A tyrosine on one helix stands out in the binding site of this BolA family transcriptional regulator from Nitrospira, a surface that also takes in nearby strands and loops. The binder is a 78-residue minibinder that meets the site mainly through its second and third helices. All structures and binding effects described here are computed and would need checking by experiment.

Target sequence: MAGKFLRTDRTSRGGLVITEETLTDYIRKGMPDAAVTVTDRTGTGDHLKVFVISSAFEGKTLLDRHRMIYQALDVPLKDGRIHALELTAKTPEETGKTSD

Starting binder: QPVNIFDRAEFEAYLDRLRARIRPKYLEIGDALLQTLREYHDEFERLMRAGKLSAADVRATYRYDVEINVRLVKNLAR

Modelled complex:
């Protein structure tokens, strides 16, 4: 139950959205330590802001980090579950989210 | 039609045209995606200037990432 789909809307079968859990599962296939936060920017479930924290990003450029995430999410990008995707990709060290 | 992403003026004019088509309710995420495209362009120029990317690497790898983001921006026009 908790492993595949949290929700399915019935808007023509092509209107599926992706849950944070499923999106996280995609990302963790290549980045097992990833912490993922998803914000639904529009309330529709398919315009997402995704924040990924992983040590796999150490030494990687902005472009390389984003490519790693796009490759991980290739399936839901191609099948339309993700319609817009804003990314933030940081290492744990870079996420001094308390006002450091 | 293809845009020469290596020409900054042509690139910025293209982003302006994309922005003009974004539905108003999506402007916040649209502007974030357009800013990501600008950051890609800046990073690309920086790495080329530093000798850390070949021309072949640039065309094969970073063009793909730019094209994905352009497609995502175009989705906001519907």
């Amino acid at each position: 139950m908790a492993g595949k789909f949290l929700r399915t809307d019935r808007t023509s079968r092509g209107g599926l959205v992706i849950t944070e859990e499923t999106l996280t599962d995609y990302i963790r296939k290549g980045m097992p330590d990833a912490a993922v936060t998803v914000t639904d920017r529009t309330g529709t479930g398919d315009h997402l802001k995704v924040f990924v924290i992983s040590s796999a990003f150490e030494g990687k450029t902005l472009l390389d980090r984003h490519r790693m995430i796009y490759q991980a999410l290739d399936v839901p990008l191609k099948d339309g579950r993700i319609h817009a995707l804003e990314l933030t990709a940081k290492t744990p060290e870079e996420t001094g989210k308390t006002s450091d | 039609q293809p845009v020469n992403i290596f020409d900054r003026a042509e690139f910025e004019a293209y982003l302006d045209r994309l922005r003009a088509r974004i539905r108003p309710k999506y402007l916040e995420i649209g502007d974030a995606l357009l800013q990501t495209l600008r950051e890609y362009h800046d990073e690309f120029e920086r790495l080329m200037r530093a000798g850390k990317l070949s021309a072949a690497d640039v065309r094969a790898t970073y063009r793909y990432d730019v094209e994905i983001n352009v497609r995502l921006v175009k989705n906001l026009a519907r």

Each design mutates the running best, initially the starting binder, and is compared with it.

What does L72→R do in the binder's third helix? This design is predicted to bind much more weakly. Leucine rests against target L85, whereas the arginine version cannot be placed reliably, perhaps because a long, charged side chain does not fit there. Leucine stays.

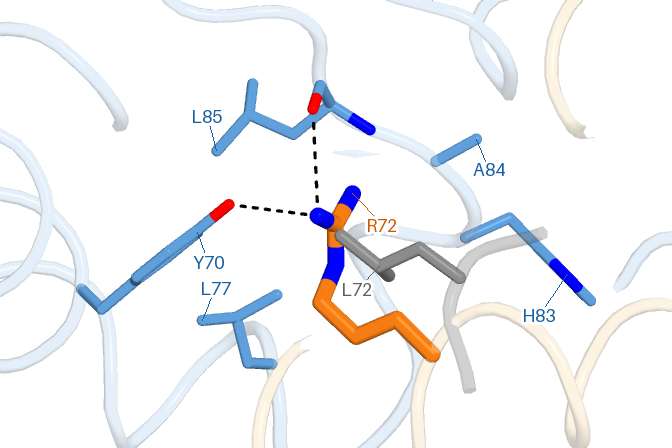
L72→R near target Y70, H83 and L85, with the old side chain in gray, the new one in orange and target residues in blue. These views use one predicted model apiece and draw its polar contacts as dashes; some don't hold up in repeat predictions, and the text doesn't count them.

How does L33→F/L47→F fare in the second helix? The pair is predicted to be very harmful and is dropped. Binder L33 lies against target E86, and binder L47 grazes target T61. With two phenylalanines no dependable complex emerges. The rings may crowd the interface, but neither can be blamed alone.

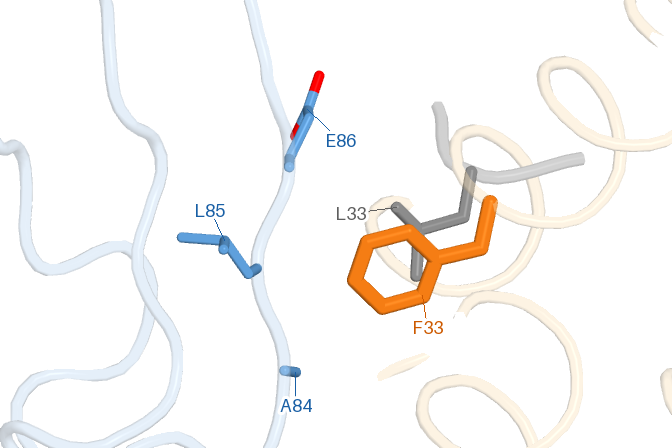
L33→F beside target A84, L85 and E86.

What about A32→R, on the same helix? It is predicted to bind more weakly, so alanine remains. Alanine touches target E86, which might seem a natural partner for arginine, but the mutant's placement is uncertain and the contacts offer no explanation.

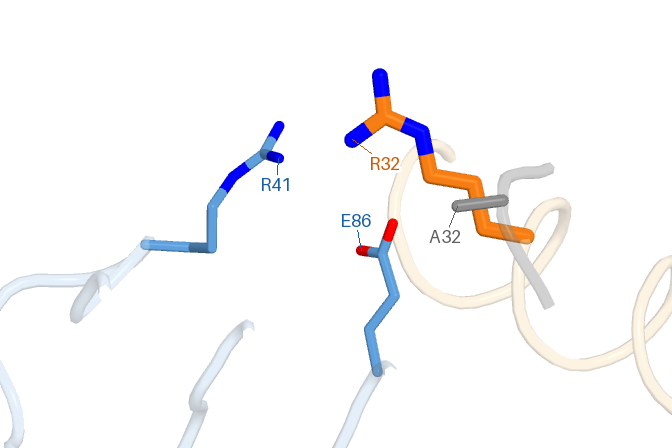
A32→R with target R41 and E86.

What happens with L72→Q? The design is predicted to bind more tightly and becomes the running best. Glutamine keeps leucine's contact with target L85, adds target A84 and hydrogen-bonds to the L85 backbone. A neutral amide probably suits the polar backbone of this strand.

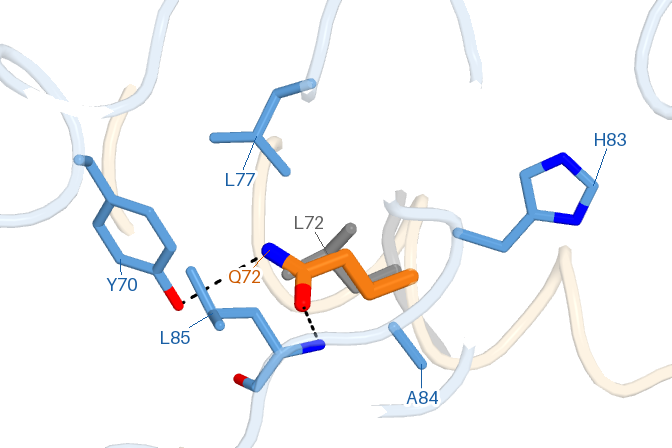
L72→Q alongside target H83, A84 and L85.

And Q72→Y at that position? This mutation is predicted to be very harmful, and glutamine is retained. No convincing arrangement replaces the one with glutamine bonded to target L85. Like arginine, tyrosine may be too large for the space.

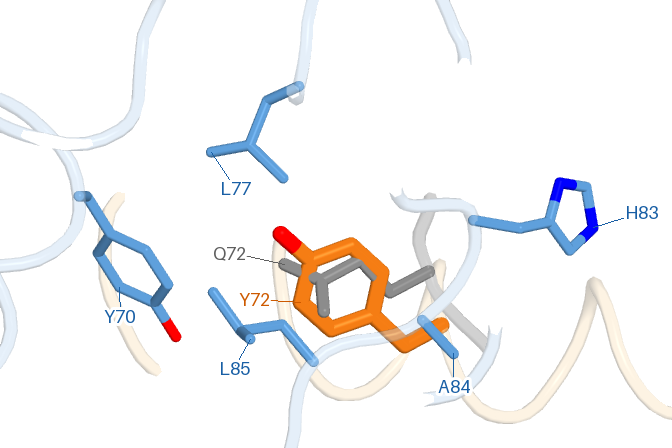
Q72→Y among target Y70, L77, H83 and L85.

How does the second helix take E43→D? The binder is predicted to bind much more weakly, so glutamate stays. It leans on target L63, while the aspartate design has no trustworthy placement. Since the charge is unchanged, shorter reach or aspartate's poorer fit in helices may be responsible.

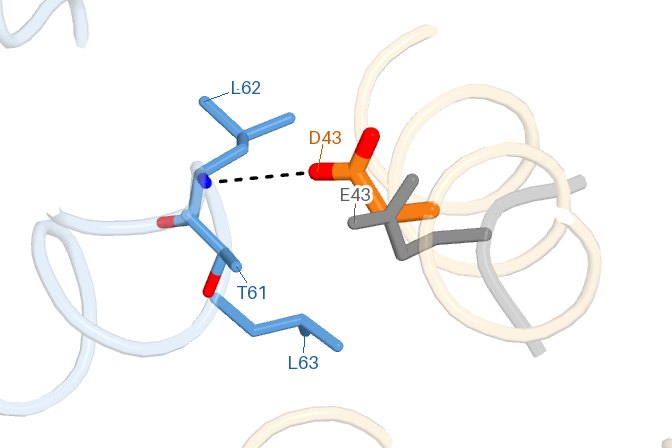
E43→D near target T61, L62 and L63.

What is the effect of N75→V, late in the third helix? It is predicted to be harmful and is set aside. Both side chains touch target H83, but only asparagine hydrogen-bonds to its backbone. Losing that bond is the likely cost.

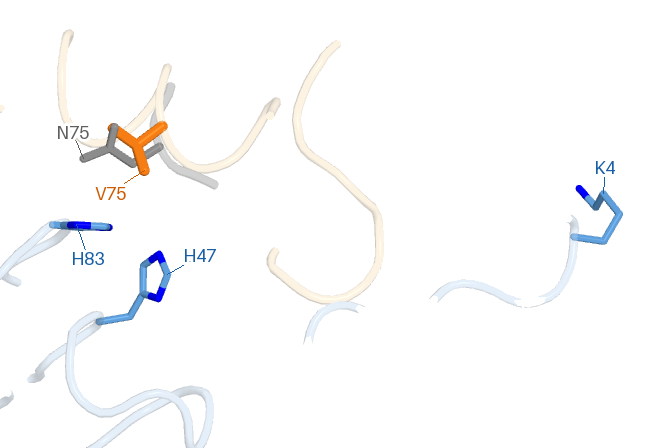
N75→V with target H47 and H83.

What comes of E12→F/N69→L, in the first and third helices? This design is predicted to bind much more tightly, and both mutations carry forward. Position 12 has no lasting target contact in either form. At 69, a hydrogen bond to target Y70 gives way to light contact with target Y70 and L85, while binder N75 loses its hold on target H83. These contacts do not explain the gain. Leucine may stabilize the helix, but neither mutation is tested alone.

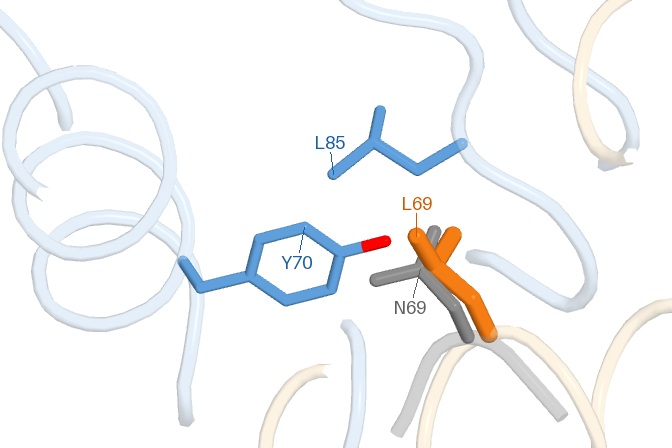
N69→L beside target Y70 and L85.

How about E39→M/L47→T in the second helix? Together they are predicted to be very harmful, and neither is kept. In the running best, E39 brushes target L62 and L47 sits against target T61; the mutant cannot be positioned with confidence. Threonine is a poorer helix former than leucine, though its share of the loss is unknown.

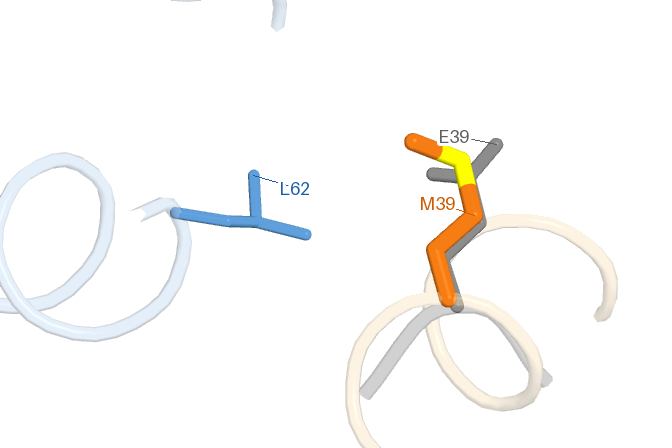
E39→M next to target L62.

Where does L69→Y lead? The design is predicted to bind much more weakly, leaving leucine in place. Leucine only skims target Y70 and L85, yet tyrosine yields no reliable complex. Light contact need not mean there is room for a ring.

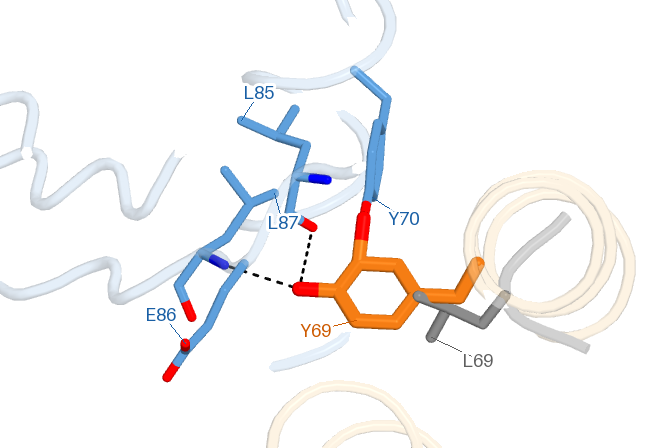
L69→Y near target Y70, L85, E86 and L87.

What does D65→V do in the third helix? It is predicted to be helpful and joins the running best. Aspartate forms a salt bridge with target R67. Valine gives that up but nestles against target H66, R67 and Y70, and binder Y40 regains a hydrogen bond to Y70. Broader nonpolar packing seems to outweigh the charge pair here.

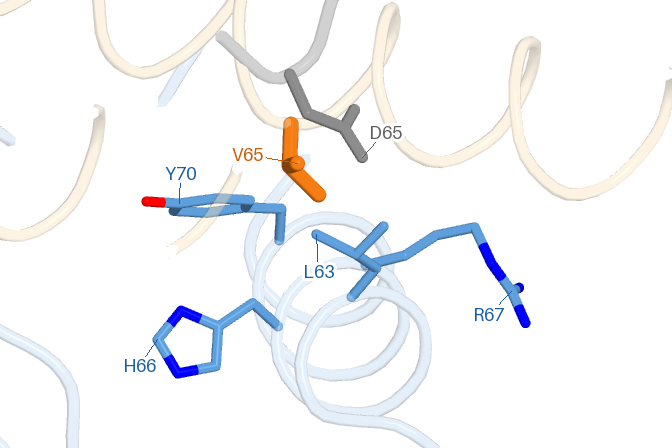
D65→V with target L63, H66, R67 and Y70.

How does A32→N compare? This design is predicted to bind more tightly and takes over as the running best. Alanine merely touches target E86, while asparagine also hydrogen-bonds to it. A compact donor may fit where the longer arginine does not.

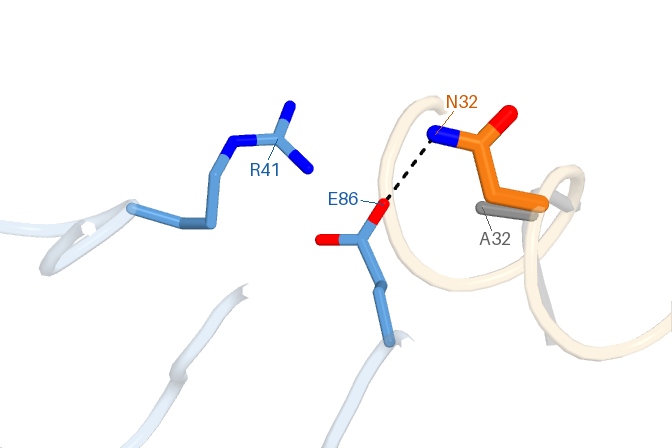
A32→N alongside target R41 and E86.

What follows from Q72→N? It is predicted to be harmless but brings no gain, so glutamine stays. Asparagine preserves the contact with target A84 and the bond to the L85 backbone, adding another to the backbone of target H83. Either amide appears to serve.

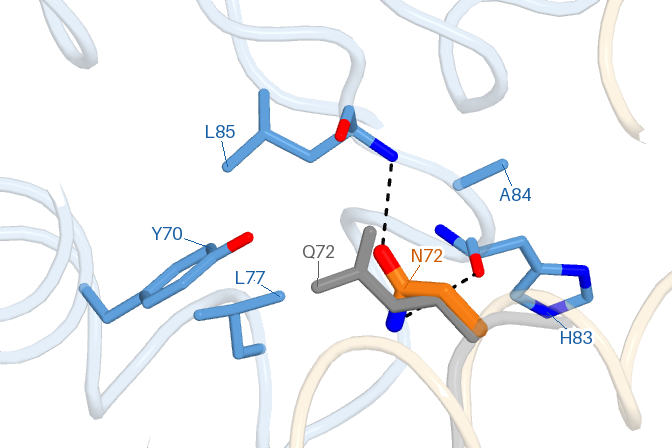
Q72→N beside target H83, A84 and L85.

What if the mutation is L69→E? The binder is predicted to bind more weakly, and leucine is kept. Glutamate replaces leucine's glancing contacts with a hydrogen bond to target Y70, while binder Y40 loses its own bond to that residue. The two may compete, or the charge may be costly to bury.

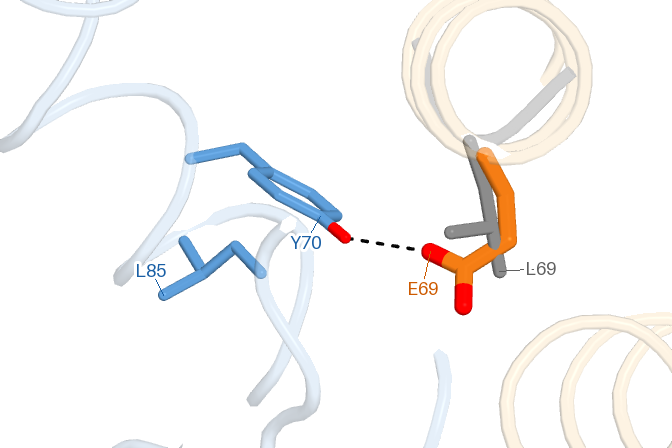
L69→E with target Y70 and L85.

How does I29→Y play out in the second helix? It is predicted to be harmful and is not adopted. Tyrosine retains isoleucine's contacts with target R41, H47 and E86 and adds hydrogen bonds to the target backbone at L48, A84 and L85. However, binder E28 loses its salt bridge to target R41. That loss, or the strain of housing a ring, may outweigh the new bonds.

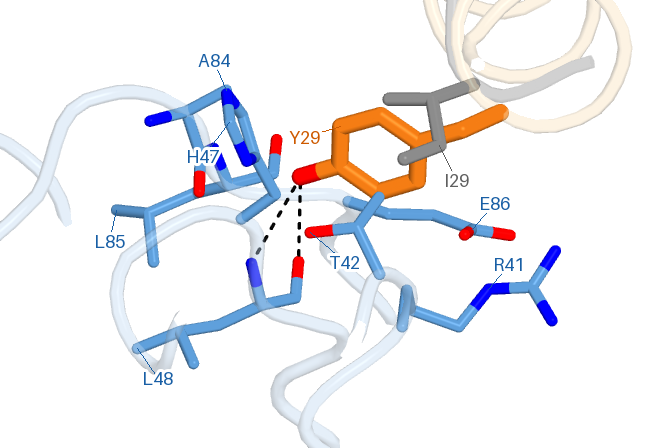
I29→Y among target R41, H47, L48, A84 and E86.

What about Y26→M, in the loop before the second helix? It is predicted to bind about as tightly, and the running best is unchanged. Tyrosine lies against target T42 and H47, and methionine against H47 alone, which suggests the T42 contact is dispensable.

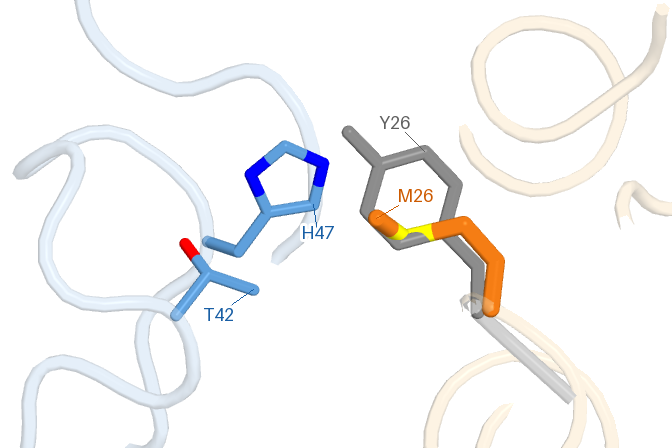
Y26→M near target T42 and H47.

What does E43→Y bring? This mutation is predicted to be harmful, so glutamate remains. Both side chains meet target L62 and L63, but binder I29 loses touch with target H47. The ring may shift the binder, although the local contacts show no clear cause.

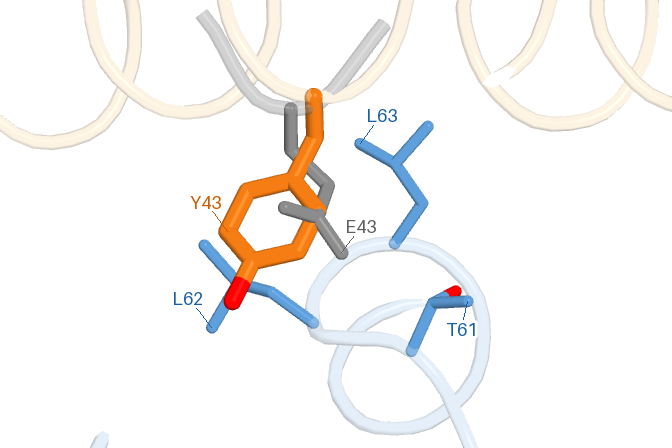
E43→Y beside target T61, L62 and L63.

How does the third helix respond to I68→V? The mutation is predicted to be harmless, with no advantage, and isoleucine stays. Both residues rest on target Y70, so isoleucine's extra carbon seems to matter little.

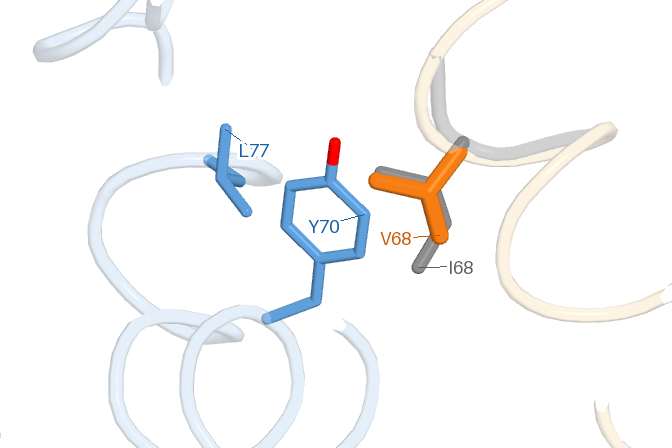
I68→V with target Y70 and L77.

And what does Y26→I do in the loop? The design is predicted to bind much more weakly, and tyrosine is retained. Tyrosine contacts target T42 and H47, whereas the isoleucine version finds no dependable placement. Since flexible methionine is tolerated, branching close to the backbone may be the problem.

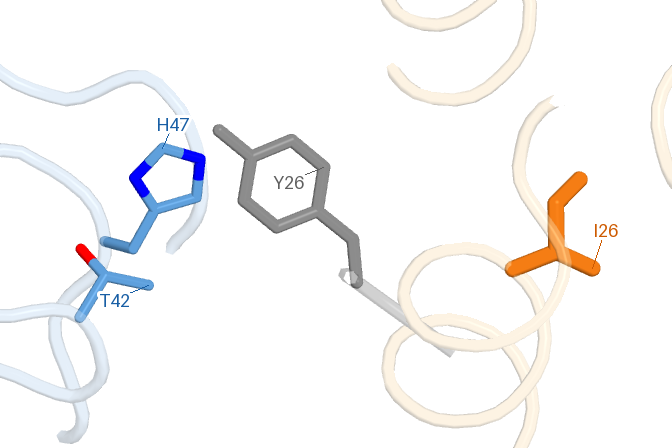
Y26→I laid onto the earlier design's pose, near target T42 and H47.

Which design is best overall? It carries E12→F/A32→N/D65→V/N69→L/L72→Q and is predicted to bind much more tightly than the start, with a confidently modelled interface.

Its sequence: QPVNIFDRAEFFAYLDRLRARIRPKYLEIGDNLLQTLREYHDEFERLMRAGKLSAADVRATYRYVVEILVRQVKNLAR

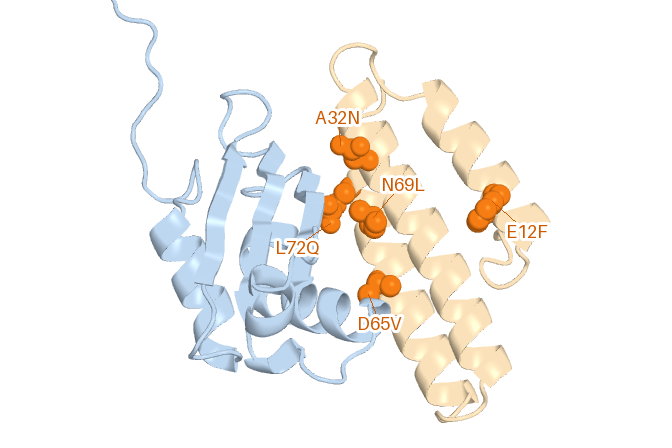
The whole final complex, with the target in pale blue, the binder in pale orange and side chains that differ from the start as orange spheres.

So what does this target want from a binder? Along the target helix bearing H66, R67 and Y70, the predictions favor modest nonpolar side chains: valine at binder position 65, isoleucine or valine at 68, and leucine at 69, whose gain is seen only together with F12. Binder Y40 hydrogen-bonds to this helix, and glutamate is preferred at binder position 43, against target L62 and L63.

Along the target's strands and loops, the predictions favor neutral amides: binder N32 for target E86, glutamine or asparagine at 72 for the target L85 backbone, and binder N75 for the target H83 backbone. Target H47 is best served by binder I29, with tyrosine or methionine at 26, while binder E28 pairs with target R41.

The predictions argue against arginine at binder positions 32 and 72, tyrosine at 29, 43, 69 and 72, aspartate at 43, glutamate at 69, isoleucine at 26 and valine at 75. Added bulk at the interface often fares poorly, even when it brings extra hydrogen bonds.